Interviewer: Our target is a PilZ domain-containing protein from unclassified Candidatus Rokubacteria.

Target sequence: MEEKRKHPRARVYWDVTVWKVSVEDETGTQWDGETVDLSPGGVKVRFAGTLEPGTQVTLIFAPPDGGPIISARASVVRRDARGHSFAFAALSYADYVRLQKMVKART

Starting minibinder: MKKFTEKERLAIILQEVIFEVGEATGGREEYKKLAVKANHKAQEKMSLKEIRKAIKKYKKLLKEALQ

This is the structural model for those sequences.
């Protein structure tokens, strides 16, 4: 058993906004993307941008039930042909649970 | 184009500026918790005016921390 089985990634497609925030001018670059997979520690996202490892972004998920958005601060771990792998850096436990429920409801 | 409200946008900006203050001052864990809490409070309990005032406050702190 490979160590990845301790934290299996769910293969789901979910809409997500990737936002590299510029706090000075309160803007930044946004991309619309979708999840490729999700695990307790991170997410792989497919979108039309290219970010270097270590780059910090905010990932924003809009729940289908119209509830509050879920936002997560994350850093780029790596990228490949399927997308960018992000490690979550700041996400409340309550929002993590909400995100997991949203992802599992789609599978 | 983005699909979230002005309040949601400002709440995320507030979170990000607080996180950057934590990075700049070395208080990362305390400011990380504050940033997440501030985002939720902004979305749930604050007016747009209050959120903008908070952003301005933390941007001043960030500027001072970076000097």
């Amino acid at each position: 058993m490979e160590e990845k089985r301790k934290h299996p990634r769910a293969r789901v497609y979910w809409d997500v906004t990737v936002w590299k925030v510029s706090v000075e001018d309160e803007t930044g670059t946004q991309w619309d993307g979708e999840t490729v997979d999700l695990s307790p520690g991170g997410v792989k996202v497919r979108f039309a941008g290219t970010l270097e490892p270590g780059t910090q972004v905010t990932l924003i998920f809009a729940p289908p039930d119209g509830g509050p958005i879920i936002s997560a601060r994350a850093s780029v771990v790596r990228r490949d042909a399927r997308g960018h792998s992000f490690a979550f850096a700041a996400l409340s436990y309550a929002d993590y649970v909400r995100l997991q429920k949203m992802v599992k409801a789609r599978t | 184009m983005k699909k979230f409200t002005e309040k949601e946008r400002l709440a995320i900006i507030l979170q990000e500026v607080i996180f950057e203050v934590g990075e700049a001052t070395g208080g990362r864990e305390e400011y990380k918790k504050l940033a997440v809490k501030a985002n939720h409070k902004a979305q749930e309990k604050m007016s747009l005016k209050e959120i903008r005032k908070a952003i301005k406050k933390y941007k001043k702190l960030l500027k001072e921390a970076l000097q």

How does the binder sit?

Designer: All structures and binding effects here are computed, not measured. Binder helix 1 lies across the target's strands, with I12 against target W19, T58, I60 and I69, and E16 pairing with target R73. Helix 2 reaches target A90 and D95, while K59 in helix 3 meets the target's V23–E26 loop.

Interviewer: How does L10K/V36I fare against the starting design?

Designer: Far worse, with no reliable pose predicted. Originally, L10 in helix 1 grazes target E26, and V36 in helix 2 grazes target A90 and S92. Either replacement could be responsible.

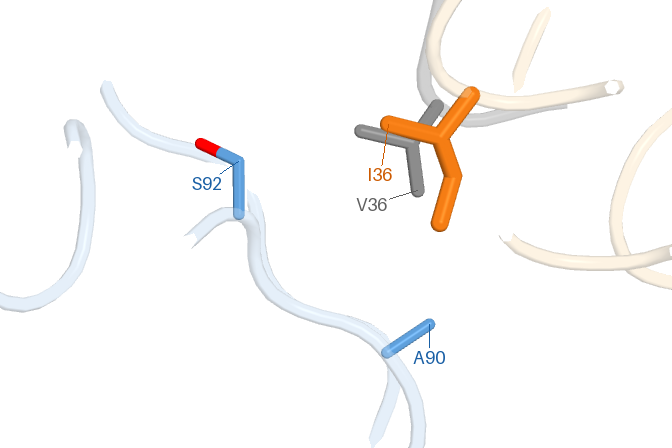
V36I overlaid on the earlier pose near target A90 and S92, with the old side chain gray, the new orange and target residues blue. In every panel, a dashed line is a polar contact in that particular model; some don't hold up in repeat predictions, and the text doesn't count them.

Interviewer: Should I prioritize K59L?

Designer: No, predicted binding falls. Lysine hydrogen-bonds to the backbone of target V23 and E24 and forms a salt bridge with E26. Leucine only rests against V23, probably a poor trade beside an acidic loop.

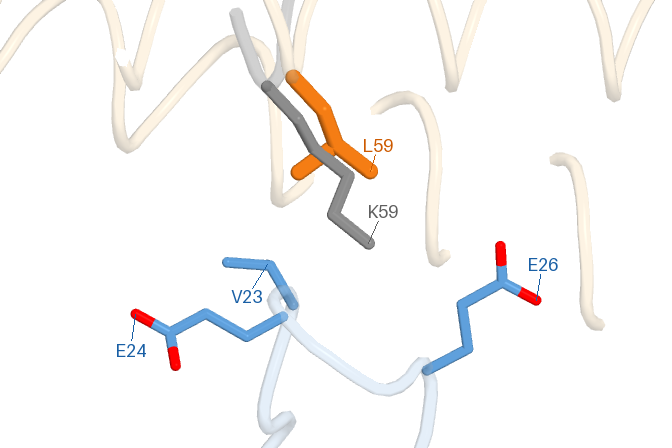
K59L with target V23, E24 and E26.

Interviewer: Does K59R damage binding?

Designer: It does, severely, in the prediction. Arginine bonds to the backbone of target V23 and D25 but loses the E26 salt bridge, and binder H40 releases target D95. Positive charge alone seems insufficient.

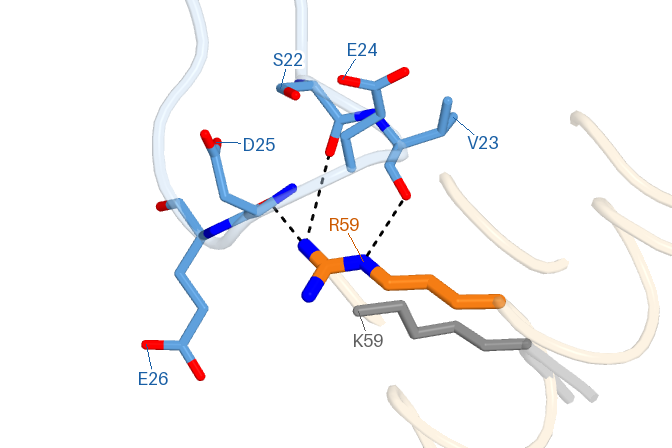
K59R with target residues S22 through E26.

Interviewer: What is the net effect of F4I?

Designer: Essentially none is predicted. In the binder's opening loop, phenylalanine touches target T17, W19 and I60, while isoleucine keeps only I60. The ring appears dispensable, but the parent sequence stays.

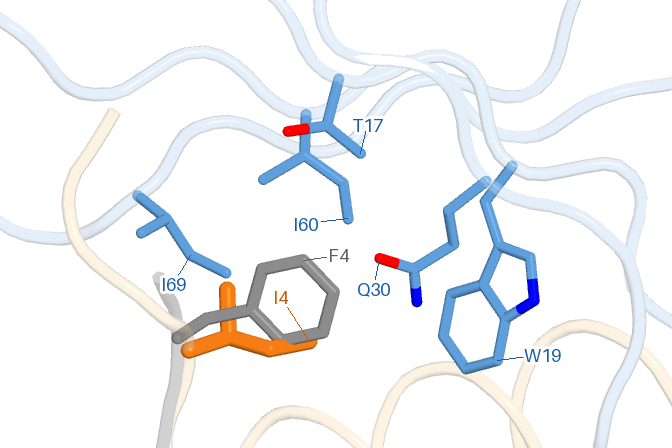
F4I with target T17, W19, I60 and neighbours.

Interviewer: How does I12L/Q43E compare?

Designer: It is predicted to fare far worse, without a dependable pose. Leucine may misfit I12's largely hydrophobic patch, or glutamate may be unwelcome where helix 2's Q43 brushes target P68 and I69.

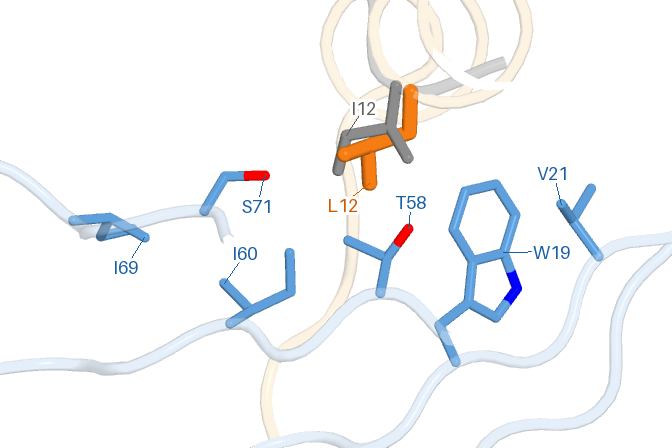
I12L with target W19, T58, I60, I69 and neighbours.

Interviewer: Is K32A worth prioritizing?

Designer: Yes, predicted binding rises, making this the parent sequence. The helix 2 lysine bonded to target A89's backbone and pressed on A90. Alanine scarcely reaches A90, but binder V36 now packs there, so removing bulk may let the helix settle.

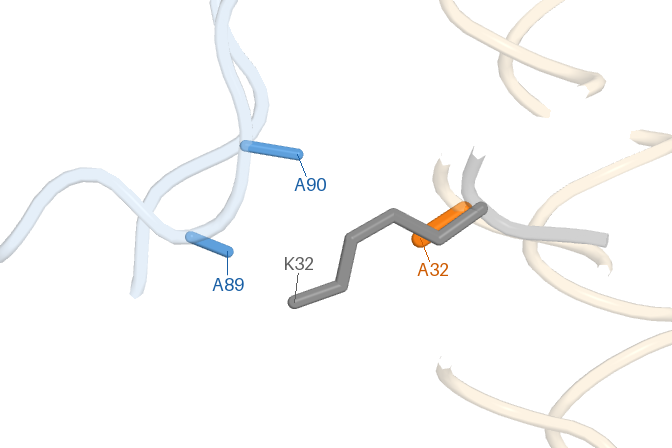
K32A with target A89 and A90.

Interviewer: Does K3M hurt binding?

Designer: No, modelled binding is stable. Neither side chain makes lasting target contact from this loop position, and we keep lysine.

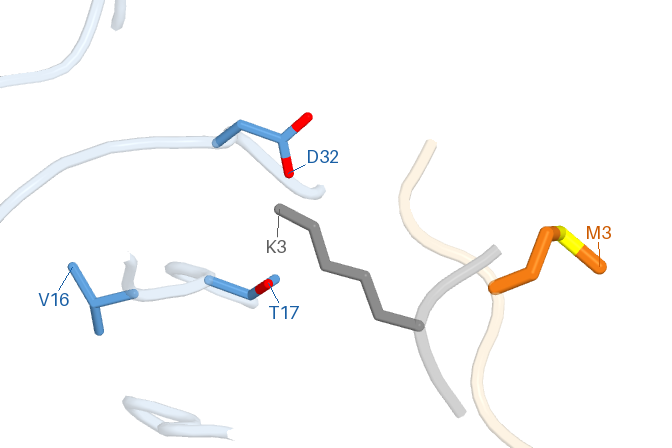
K3M with target V16, T17 and D32.

Interviewer: What is the net result of R9K/A32F?

Designer: A predicted loss. Lysine in helix 1 keeps arginine's contact with target W19 but not its bond to E26's backbone. Phenylalanine reaches target R73 and A90, while binder V36 loses A90. Shorter reach or crowding could explain it.

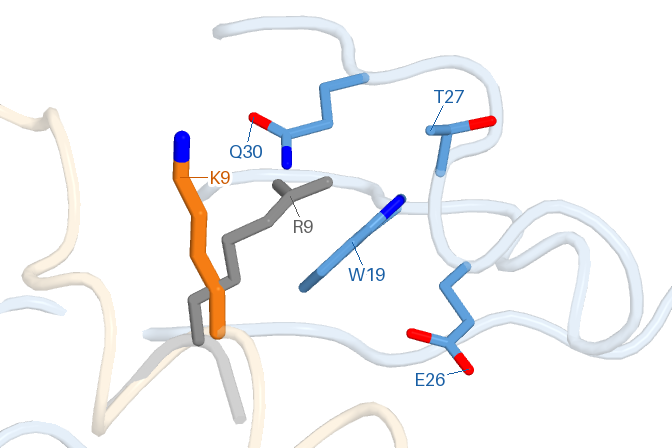
R9K with target W19, E26, T27 and Q30.

Interviewer: How does F4T/I13K fare?

Designer: Far worse, and no convincing pose is predicted. Both original residues touch target W19, with helix 1's I13 also meeting E26. Making both polar plausibly strips the tryptophan of hydrophobic cover.

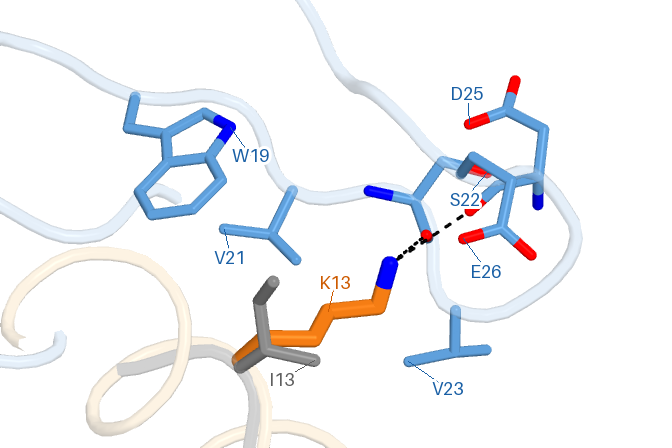
I13K with target W19, E26 and neighbours.

Interviewer: Should I favor F19L/K63R?

Designer: Yes, binding is predicted to improve, and both replacements carry forward. Leucine in helix 1 retains phenylalanine's contacts with target R73 and A90. Arginine in helix 3 skims target E24, where lysine made no lasting contact. Binder Q15 and Q43 gain hydrogen bonds to target S71 and I69's backbone, respectively. Neither replacement can take sole credit.

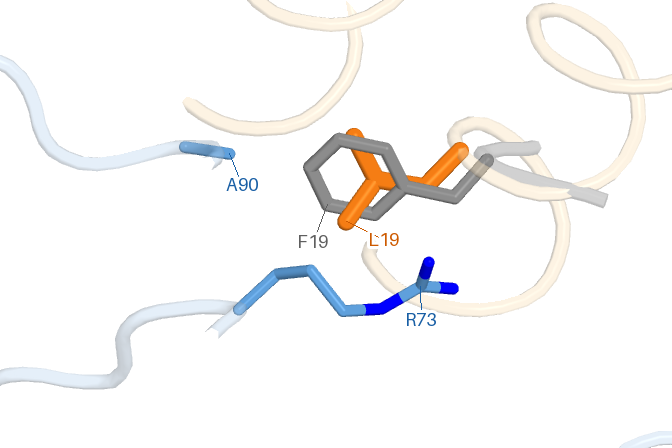
F19L with target R73 and A90.

Interviewer: Is E16L/N39T harmful?

Designer: Yes, predicted binding suffers. Leucine touches target V21 through V23 and R73, but cannot reproduce glutamate's hydrogen bond to T58 or salt bridge with R73. Threonine in helix 2 drops asparagine's bond to target S71. The added packing apparently cannot compensate.

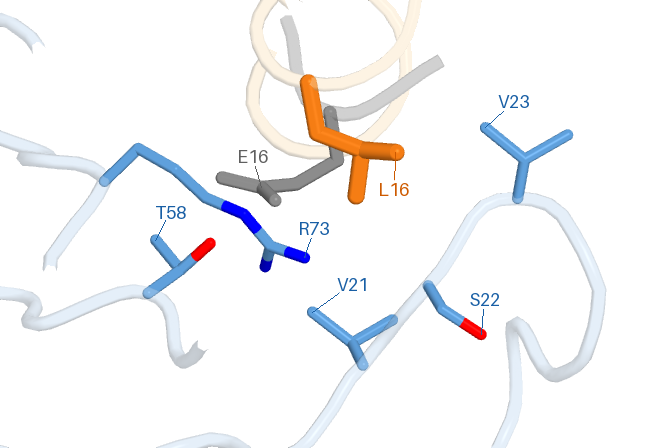
E16L with target V21, S22, V23, T58 and R73.

Interviewer: What does V17A do overall?

Designer: It brings a predicted loss. Alanine in helix 1 actually packs against target V23, which valine only grazes in the parent sequence, so local contacts don't explain it. Elsewhere, binder Q15 loses its bond to target S71.

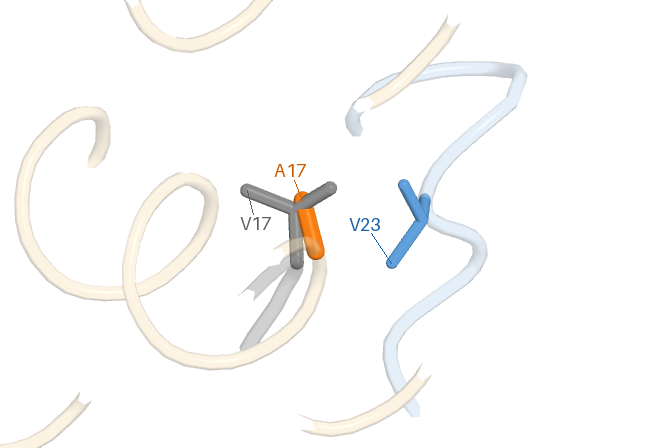
V17A with target V23.

Interviewer: How does Q15I/K59Y compare?

Designer: Far worse, with no trustworthy pose predicted. Isoleucine cannot make glutamine's side-chain bond to target S71, and tyrosine lacks the charge to pair with target E26. The result fits the earlier sensitivity at binder position 59 without isolating it.

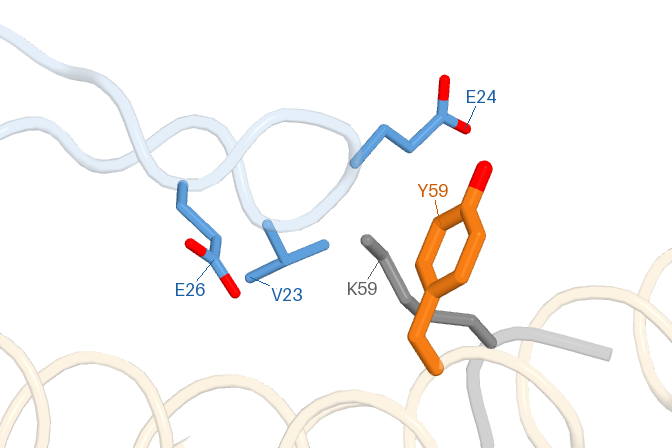
K59Y with target V23, E24 and E26.

Interviewer: Should I prioritize L10A/I12M?

Designer: No, predicted binding falls sharply. Alanine loses leucine's faint touch on target E26, while methionine keeps isoleucine's partners, target W19, I60 and I69. Binder R9 and N39 lose hydrogen bonds, perhaps reflecting a shifted fit.

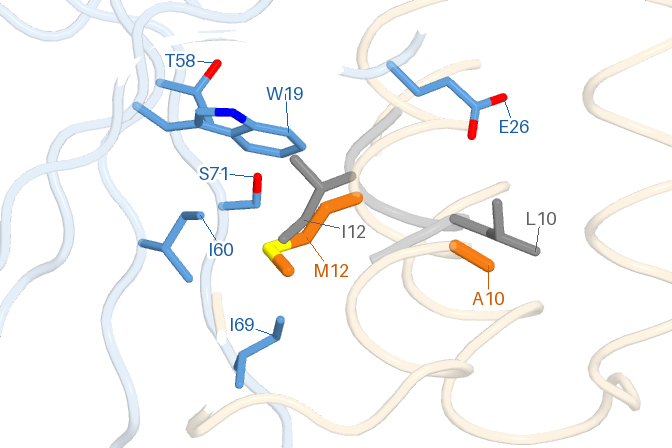
L10A/I12M with target W19, E26, I60, I69 and neighbours.

Interviewer: Does E20Y/Q43P damage binding?

Designer: Badly, according to the prediction, which yields no reliable pose. Tyrosine removes the charge through which helix 1's E20 pairs with target R73. Proline cannot make glutamine's bond to target I69 and may distort helix 2.

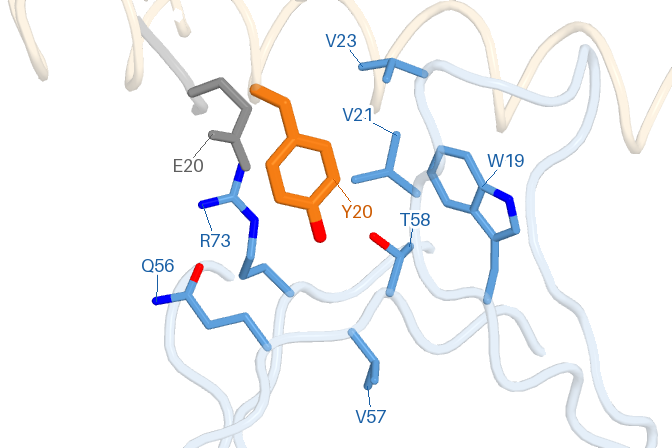
E20Y with target V23, R73 and neighbours.

Interviewer: What is the net effect of H40K/Q43F?

Designer: A large predicted loss. Histidine bonded to target D95, whereas lysine finds no steady partner despite its charge. Phenylalanine trades glutamine's hydrogen bond for packing on target I69, and binder I12 loses that residue, possibly through crowding.

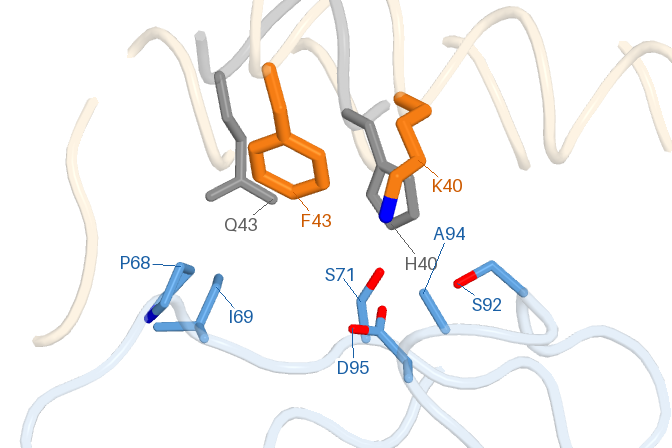
H40K/Q43F with target I69, D95 and neighbours.

Interviewer: How does V36I/Q43L fare?

Designer: Better, by prediction, and it becomes the parent sequence. Isoleucine extends valine's contact with target A90 to L91 and S92. Leucine swaps glutamine's hydrogen bond for packing on target I69. Both plausibly improve helix 2's hydrophobic fit. This casts suspicion on L10K in round one, although the background differs.

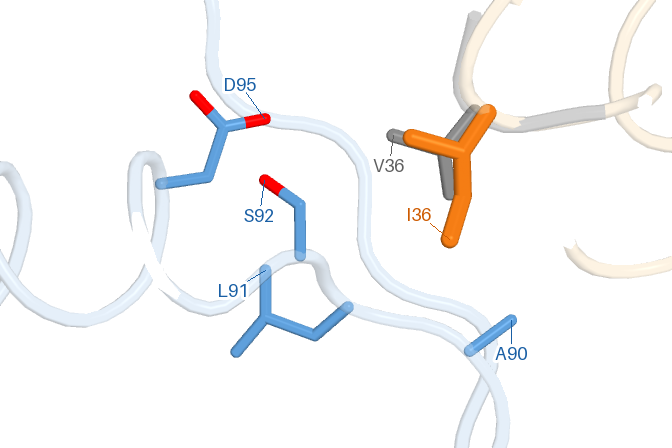
V36I with target A90, L91, S92 and D95.

Interviewer: Is L10I one to prioritize?

Designer: No, predicted binding drops steeply. Leucine's slight contact with target E26 disappears, and binder Q15 and L43 lose their holds on target S71 and I69. So small a local change explains little; leucine may instead support the binder's own fold.

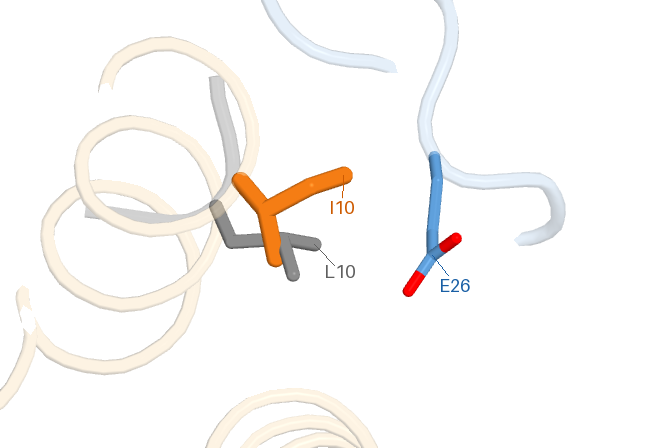
L10I with target E26.

Interviewer: Which design comes out best?

Designer: The one carrying F19L/K32A/V36I/Q43L/K63R, predicted to bind far better than the start, with a confidently modelled interface.

Final sequence: MKKFTEKERLAIILQEVILEVGEATGGREEYAKLAIKANHKALEKMSLKEIRKAIKKYKKLLREALQ

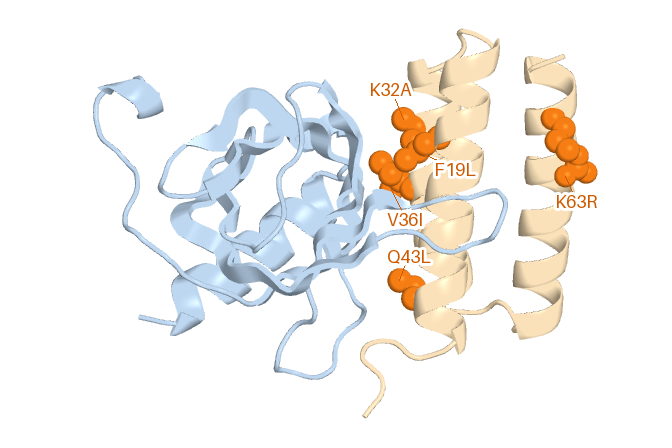
The final complex, with the target pale blue, the binder pale orange and changed side chains as orange spheres.

Interviewer: What does this target want from a binder?

Designer: The predictions favor a hydrophobic centre, with binder I12 and I13 covering target W19. They favor small alanine at binder position 32, and aliphatic L19, I36 and L43 against target A90 and I69, though those three arrived in paired replacements.

Around that centre, they favor specific polar partners: binder E16 for target T58 and R73, H40 for D95, and R9 and especially K59 for the loop around E26. Binder positions 3 and 4 tolerate some change.

Keep L10 and V17 despite their modest contacts. Avoid stripping hydrophobic cover from target W19, trading away salt bridges at binder positions 16 and 59 for packing, or assuming similar side chains are interchangeable: K59R and L10I each bring a large predicted loss alone.